Client: What is the target, and where does the binder sit on it?

Consultant: It is a DUF6673 domain-containing protein from Lachnospiraceae, or possibly one domain of it. The site is a helical surface that mixes hydrophobic and charged side chains.

Client: Here is the target sequence: MKVKLLGVTLNMNVEELANPDIAKKYEDGIARALIEIVDAGEETVGSEGIRKQCQAVIDTFEDMFGEEDTKKVLGERTNIFRCLDAFDEYVSLYSDVVTPAINERAEKYRRARLNER

And the starting binder, a nanobody: QVQLVESGGGLVQAGGSLRLSCAASGFTFLGLIMYWYRQAPGKEREWVAAISFFMFKPRYADSVKGRFTISRDNAKNTVYLQMNSLKPEDTAVYYCNVMAYQEDKGFEYYWGQGTQVTVSA

Modelled complex:
């Protein structure tokens, strides 16, 4: 199943988050971006604060999806509301898709082990 | 050590209101997404509402939409559930749940102990 953010389908499967290296990149990238967004909001007001917050999201998405897909999601012109909405959806991938898929497979695995013993 | 403490449950008549709170502590960073779940006797635990750090678009289960409001106070690291127009079918133990980043572990889910809500006819 392809990752979809703000209705845009990206060139990455959600199942790739089951890879521990990709999962770590995802988790660490979110934590870093959130710290940068919070710090920019506290330290810098106005257009520069907006730019810093958007850039934190842009950098995170470019690292995960590349520049082309990032522009498809966030648009050609930087918009803080679009950036933060996309970031919220990105964070939600773990809880909405990854966690349920892991739990479902763990239940199947536990059942199979009981049957084989 | 991460701790989640729910409060505000109780007994209320149908049509009434309650406000639940869940205070979270022990995170290296603020909770990324905060949730309310509920579990009625003999049923599976079900999701009720979610709110992200930025609070832009809270999400609700269809069964509570328009009646319940989730909110959070990031300064207090606390999530709330305002429950209005309560119905007997809202009777359940309500749990808060937080997805947070822990520096050495990545994303972790934490659950509160639950608070009982009972709605009488």
């Amino acid at each position: 199943m392809k990752v979809k953010l703000l209705g845009v389908t990206l060139n990455m499967n959600v199942e790739e988050l089951a890879n521990p290296d990709i999962a770590k990149k995802y988790e660490d990238g979110i934590a870093r971006a959130l710290i940068e967004i919070v710090d920019a909001g506290e330290e810098t007001v106005g257009s520069e604060g907006i730019r810093k917050q958007c850039q934190a999201v842009i950098d995170t998405f470019e690292d995960m999806f590349g520049e082309e897909d990032t522009k498809k999601v966030l648009g050609e012109r930087t918009n803080i509301f679009r950036c933060l909405d996309a970031f919220d959806e990105y964070v939600s991938l773990y809880s909405d898709v990854v966690t349920p898929a892991i739990n479902e497979r763990a239940e199947k695995y536990r059942r199979a082990r009981l049957n084989e013993r | 050590q991460v701790q989640l403490v729910e409060s505000g449950g109780g007994l209320v008549q149908a049509g009434g209101s309650l406000r639940l709170s869940c205070a979270a502590s022990g995170f290296t960073f603020l909770g990324l997404i905060m949730y309310w779940y509920r579990q009625a006797p003999g049923k599976e635990r079900e999701w009720v509402a979610a709110i992200s750090f930025f609070m832009f678009k809270p999400r609700y289960a269809d069964s509570v939409k328009g009646r319940f409001t989730i909110s959070r106070d990031n300064a207090k690291n606390t999530v709330y559930l305002q429950m209005n127009s309560l119905k007997p079918e809202d009777t359940a133990v309500y749990y808060c749940n937080v997805m947070a980043y822990q520096e050495d572990k990545g994303f972790e889910y934490y659950w509160g102990q639950g608070t009982q809500v009972t709605v009488s006819a």

Consultant: Numbering runs sequentially along each chain, without an antibody scheme, and all mutations are in the binder. Every structure, and every verdict on whether binding rises, falls or holds, is computed rather than measured. Each mutant is built on the best so far, the working design, and compared with it.

Client: Binder Ile33 in CDR1 lies against target Val91 and Ser92, Ser52 in CDR2 hydrogen-bonds to target Asp88, and Met99 in CDR3 contacts target Tyr94. True or false: I33H+S52T+M99L strengthens binding.

Consultant: True, predicted binding improves, and this becomes the working design. His33 keeps the old contacts and adds hydrogen bonds to target Ser92 and the Asp88 backbone. Thr52 both bonds to and packs against Asp88, while Leu99 stays on Tyr94. The added bonds may help, but this mutant cannot apportion the credit.

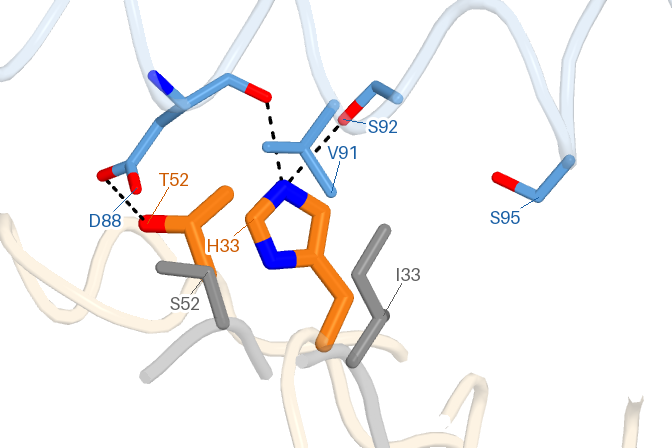
I33H and S52T beside target Asp88, Val91, Ser92 and Ser95, with old side chains gray, new ones orange and target residues blue. The close-ups each come from a single predicted structure, whose polar contacts are dashed; the description keeps to bonds found in a majority of the models.

Client: Binder Phe56 grazes target Asp88, and Gly106 grazes nothing steadily. What consequence does F56H+G106Q have?

Consultant: Essentially none; predicted binding is unchanged, and the working design stays. His56 still only brushes Asp88, and Gln106 just reaches target Glu27, so neither seems to add much.

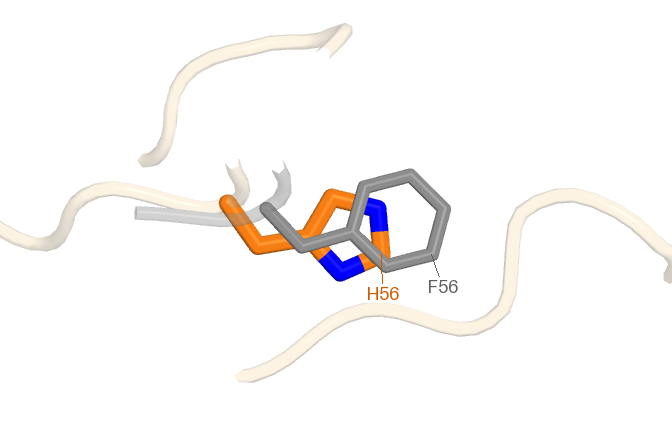
F56H, with no target residue near enough to draw.

Client: Binder His33 has those two hydrogen bonds and packs against target Asp88, Val91 and Ser92. Would H33S be a step backward?

Consultant: Yes, predicted binding worsens. Serine keeps the bond to Ser92 but loses the backbone bond and the packing. It is probably too small to span these residues as the histidine ring does.

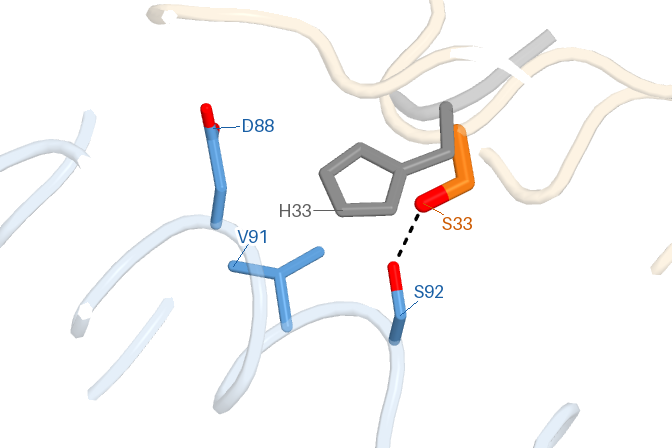
H33S beside target Asp88, Val91 and Ser92.

Client: In the working design, Arg59 of CDR2 forms a salt bridge with target Asp96. Would you expect R59N to destabilise the complex?

Consultant: Yes, the complex is likely destabilised. Asn59 finds no lasting partner, presumably because it has neither the reach nor the positive charge to pair with Asp96.

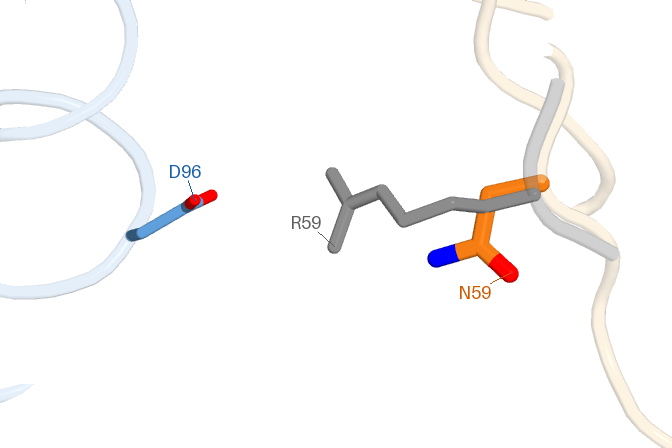
R59N beside target Asp96.

Client: Binder Leu32 rests against target Leu34 and Val91. True or false: L32P strengthens binding.

Consultant: False; predicted binding gets much weaker, and the binder can no longer be placed reliably. Proline shortens the hydrophobic side chain and constrains the backbone, which may distort CDR1 right beside binder His33.

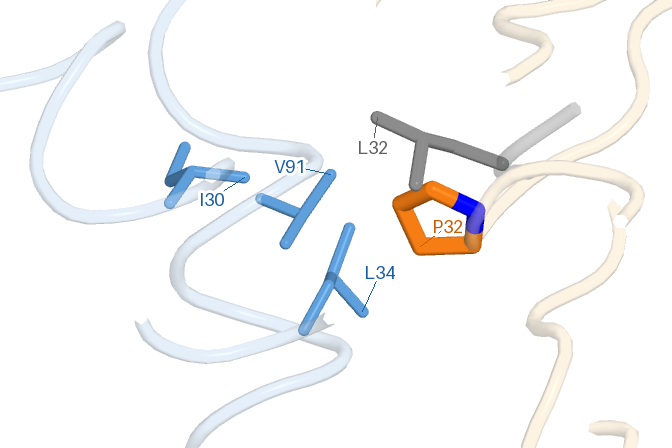
L32P beside target Ile30, Leu34 and Val91.

Client: Binder His33 bonds to target Asp88 and Ser92, Phe53 contacts target Leu34, and Lys57 pairs with target Asp85. What does H33R+F53T+K57H do to binding?

Consultant: It is predicted to become far weaker, with no trustworthy arrangement of the complex. Arginine may be too long for histidine's place, and the mostly neutral His57 would be a poor salt-bridge partner. Any of the three mutations could contribute.

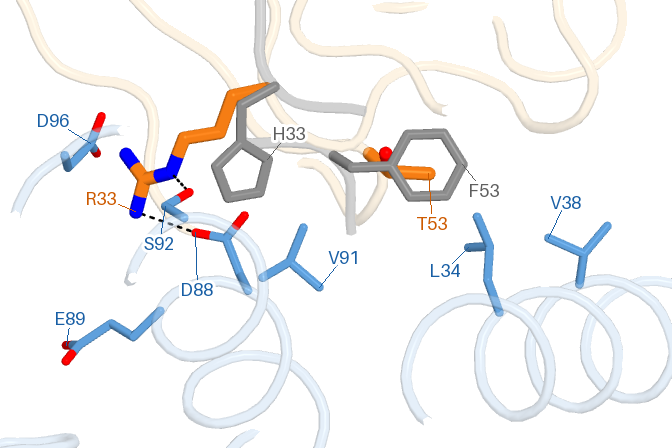
H33R and F53T near target Leu34, Val38, Asp88, Val91 and Ser92.

Client: Binder Tyr101 in CDR3 leans on target Ala31. Would Y101V be a step backward?

Consultant: No, it is a predicted step forward and the new working design. Val101 still meets Ala31, and binder Phe107 regains a contact with target Tyr26, although binder Asp104 comes near the like-charged target Asp28. A compact side chain may let the loop settle better.

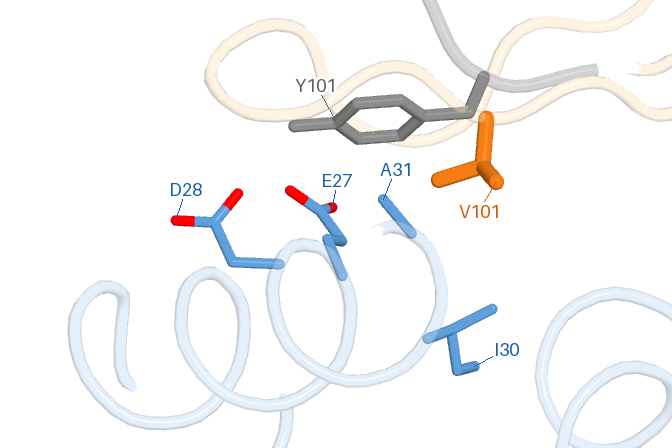
Y101V beside target Glu27, Asp28, Ile30 and Ala31.

Client: Binder Gly106 now skims target Glu27. Would you expect G106L to destabilise the complex?

Consultant: Yes, it is likely destabilised, and severely. Leu106 lands on target Ala31, binder Val101 picks up target Leu34, and the binder shifts position. Glutamine was tolerated here in an earlier pair, so size alone is an unlikely cause. Leucine may instead draw the loop into a poorer hydrophobic arrangement.

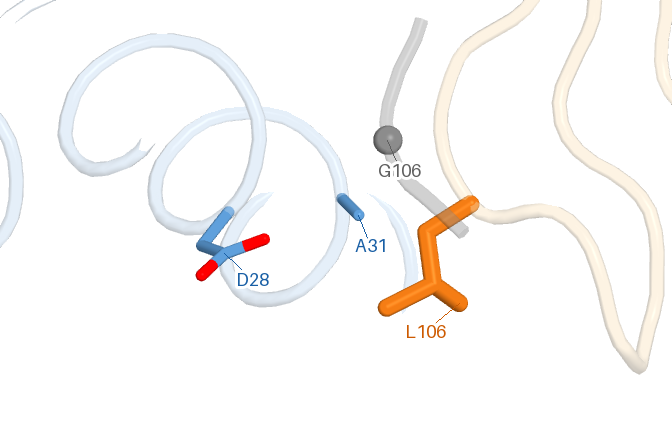
G106L beside target Asp28 and Ala31, with the old binder overlaid on the new pose.

Client: Binder Tyr109 lies against target Tyr94. True or false: Y109F strengthens binding.

Consultant: False; binding is predicted to weaken. Phe109 keeps that contact, and binder Lys57 even gains a salt bridge with target Glu89, so the contacts don't explain the loss. The hydroxyl, which bonded to target Thr99 in the starting design, may still have some value.

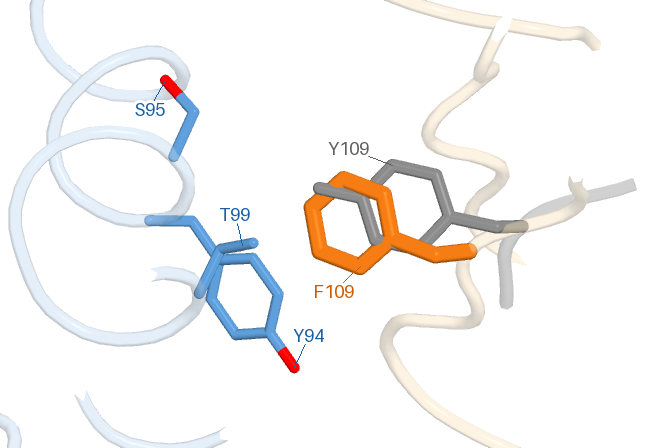
Y109F beside target Tyr94, Ser95 and Thr99.

Client: Binder Phe54 nestles among target Leu34, Ile37, Leu84, Phe87 and Asp88, and has a backbone hydrogen bond with Asp88. Binder Phe107 covers target Tyr26, Glu27, Ile30 and Tyr94. What follows from F54L+F107D?

Consultant: Predicted binding becomes much weaker, and no dependable pose emerges. Leucine probably fills the first patch less well, while aspartate would put a negative charge against the second, next to Glu27. Their separate costs are unknown.

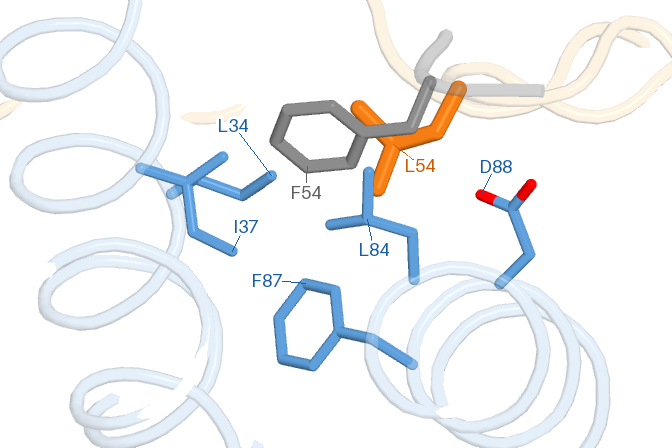
F54L among target Leu34, Ile37, Leu84, Phe87 and Asp88.

Client: Binder Phe29 touches target Ile35, and Val101 touches target Ala31. Would F29Y+V101A set the binder back?

Consultant: Yes, modelled binding worsens. Tyr29 keeps Ile35 and adds target Val38 and a hydrogen bond to target Asp39, while Ala101 stays on Ala31. Those contacts don't account for the decline. Alanine may be too small to support CDR3, but neither mutation is tested alone.

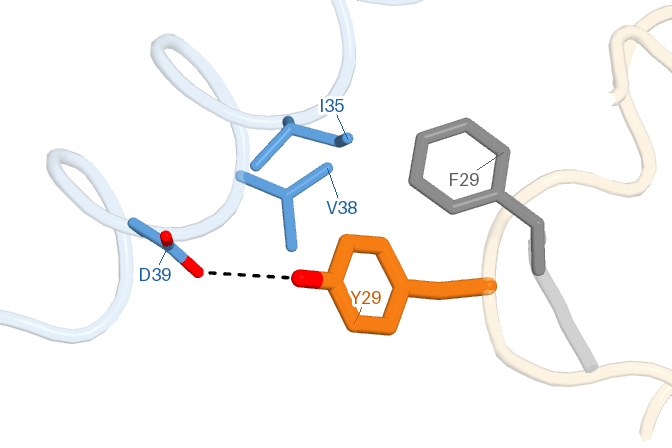
F29Y beside target Ile35, Val38 and Asp39, with the old binder overlaid on the new pose.

Client: Binder Leu30 brushes target Leu34 and Val38, and Phe53 sits on Leu34. Would you expect L30Y+F53G to destabilise the complex?

Consultant: No, the complex is likely stabilised, and this becomes the working design. Tyr30 only grazes Val38, Gly53 only grazes target Asp88, and binder Leu32 loses target Val91, so added contact isn't the explanation. Glycine might ease the CDR2 turn beside binder Phe54, though Tyr30 could equally be responsible.

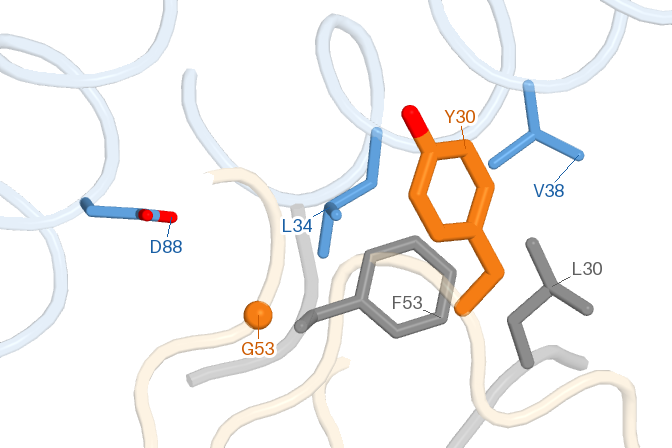
L30Y and F53G near target Leu34, Val38 and Asp88.

Client: Binder Met34 has no consistent contact with the target. True or false: M34S strengthens binding.

Consultant: False; predicted binding falls sharply, and the binder's placement becomes uncertain. This residue usually points into a nanobody's core, so a small polar replacement may undermine the support for CDR1.

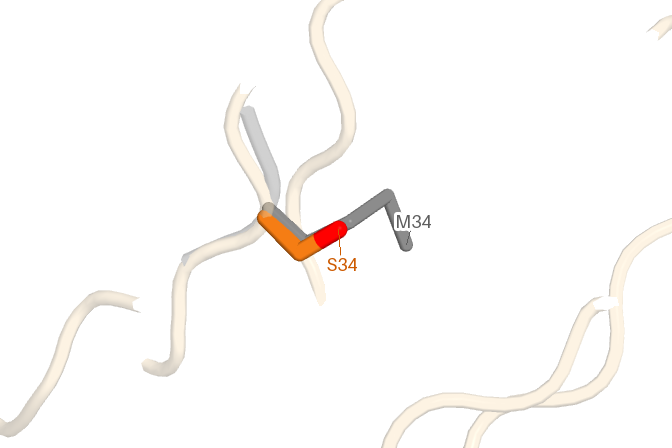
M34S overlaid on the earlier pose, with no target residue near enough to draw.

Client: Binder Leu32 now just reaches target Leu34, Phe54 occupies its hydrophobic patch, and Leu99 meets target Tyr94. What consequence does L32I+F54Y+L99P have?

Consultant: Binding is expected to become far weaker, with no reliable model of the complex. Tyr54 could bury a hydroxyl among nonpolar residues, Pro99 could disrupt the strand leading into CDR3, and Ile32 branches closer to the backbone than leucine. The blame can't be assigned.

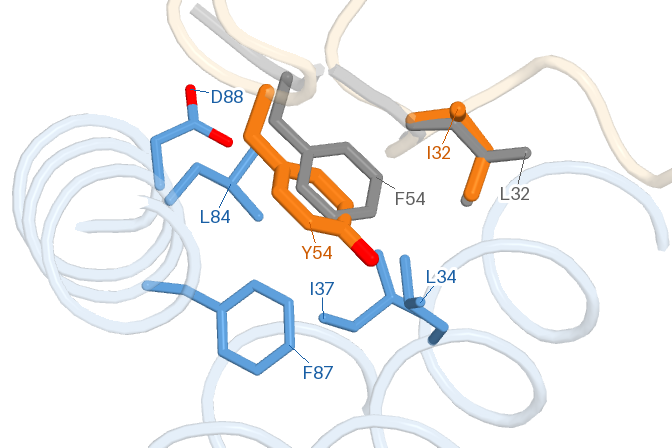
F54Y and L32I overlaid on the earlier pose, near target Leu34, Ile37, Leu84, Phe87 and Asp88.

Client: Binder Phe56 still makes only glancing contact with target Asp88. Would F56G be a step backward?

Consultant: No, the prediction is a step forward, giving a new working design. Gly56 makes the same marginal contact, so the contacts offer no explanation. Glycine may allow a turn that neither phenylalanine nor histidine adopts as easily.

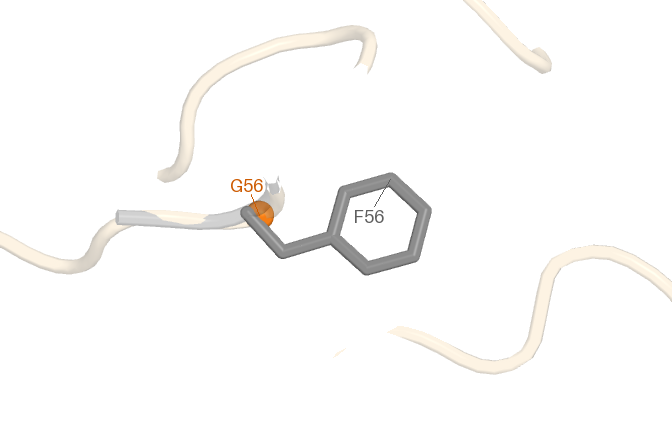
F56G, with no target residue near enough to draw.

Client: Binder Gly106 skims target Glu27, Phe107 spans target Tyr26, Glu27, Ile30, Val91 and Tyr94, and Tyr109 now only brushes target Ser95. Would you expect G106D+F107L+Y109D to destabilise the complex?

Consultant: Yes, it is likely less stable. Asp106 sits near the like-charged target Asp28, and Asp109 finds no steady partner. Leu107 touches Glu27, Ile30 and target Ala31 but gives up both tyrosines and Val91. Repulsion and lost aromatic packing are both plausible causes.

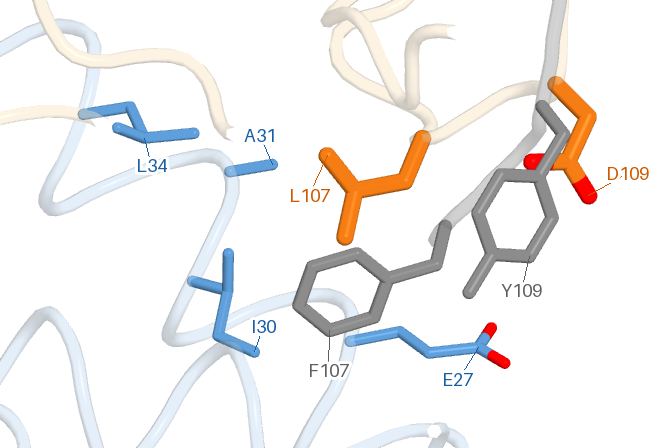
F107L and Y109D with target Glu27, Ile30, Ala31 and Leu34, the old binder overlaid on the new pose.

Client: Binder Thr52 hydrogen-bonds to target Asp88, Gly56 grazes it, and Val101 contacts target Glu27 and Ala31. True or false: T52E+G56P+V101N strengthens binding.

Consultant: False; modelled binding gets much weaker, and no convincing pose remains. Glu52 would face another carboxylate, Pro56 would stiffen the turn, and Asn101 would make a nonpolar contact polar. Any or all may matter.

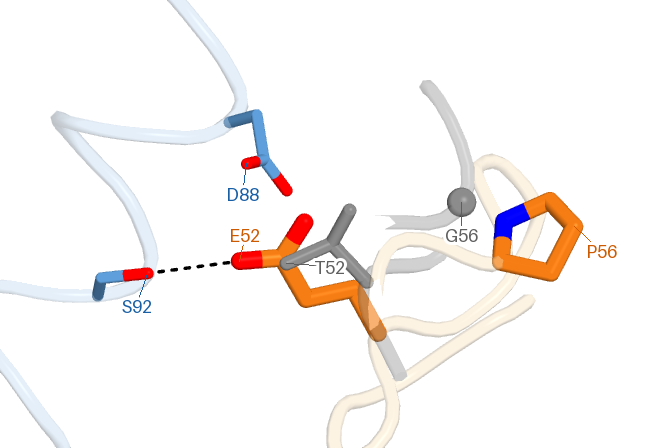
T52E and G56P near target Asp88 and Ser92.

Client: Binder Arg59 still pairs with target Asp96. What consequence does R59E have?

Consultant: Predicted binding becomes much weaker, and the binder can't be positioned with confidence. Neutral asparagine did less harm, which suggests that glutamate adds repulsion to the loss of the salt bridge.

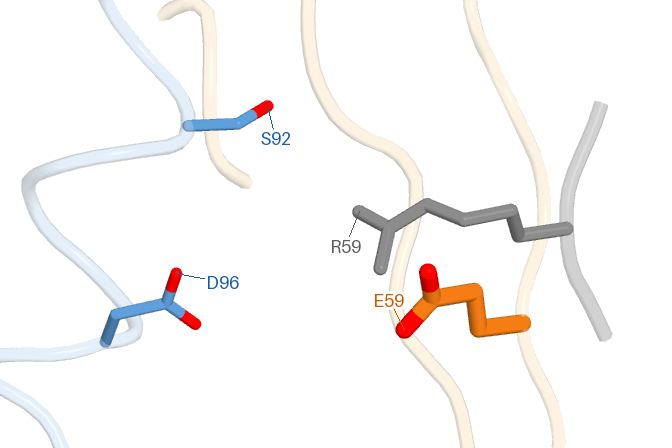
R59E beside target Ser92 and Asp96.

Client: Binder Tyr35 hydrogen-bonds to target Ser95. Would Y35A be a step backward?

Consultant: Yes, predicted binding worsens greatly. Ala35 no longer holds any contact with the target, and binder His33 loses both its backbone bond to target Asp88 and its packing there. The tyrosine probably braces its neighbour as well as making its own bond.

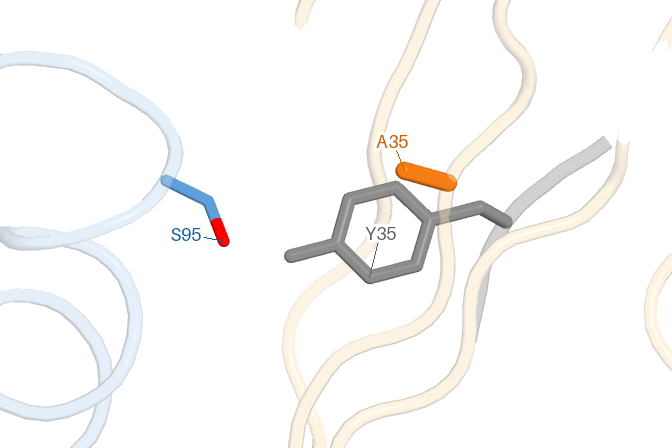
Y35A beside target Ser95.

Client: Which design comes out best overall?

Consultant: The working design after F56G, which carries L30Y+I33H+S52T+F53G+F56G+M99L+Y101V. It is predicted to bind far better than the starting nanobody, with a confidently modelled interface.

Its sequence is: QVQLVESGGGLVQAGGSLRLSCAASGFTFYGLHMYWYRQAPGKEREWVAAITGFMGKPRYADSVKGRFTISRDNAKNTVYLQMNSLKPEDTAVYYCNVLAVQEDKGFEYYWGQGTQVTVSA

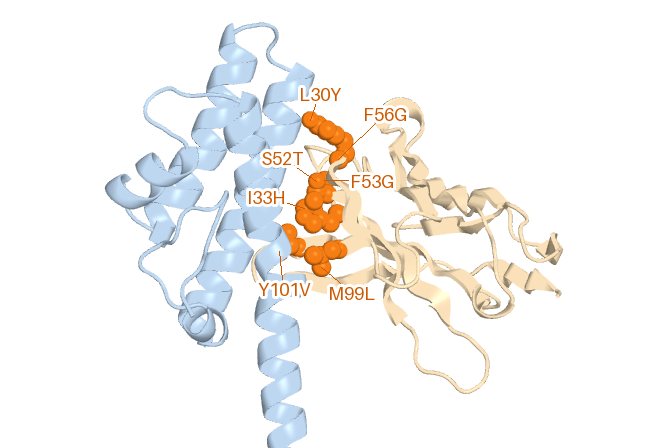
The whole final complex, target pale blue and binder pale orange, with side chains that differ from the start as orange spheres.

Client: So what does this target want from a binder?

Consultant: The predictions favor aromatic rings on two largely hydrophobic patches. Binder Phe54 sits among target Leu34, Ile37, Val38, Leu84 and Phe87, and binder Phe107 covers target Tyr26, Ile30, Val91 and Tyr94. Every mutant replacing either ring fares worse, although each also carries other mutations.

Alongside them, the models favor well-placed polar partners: binder His33 for target Asp88 and Ser92, Thr52 for target Asp88, and Tyr35 for target Ser95. Positive charges suit the acidic residues, with binder Arg59 on target Asp96 and, less directly tested, binder Lys57 on target Asp85.

Elsewhere on the binder, they favor a compact valine at 101, glycine at 56, and glycine at 53 together with Tyr30. Leu32, Met34 and Tyr109 are best kept, even though they touch the target little in the final model.

The predictions argue against shrinking binder His33 or Tyr35, proline at 32, leucine at 106, and acidic side chains facing target Asp96 and probably Asp88. Extra contacts alone are a poor guide here, since some mutants gain them and still lose predicted binding.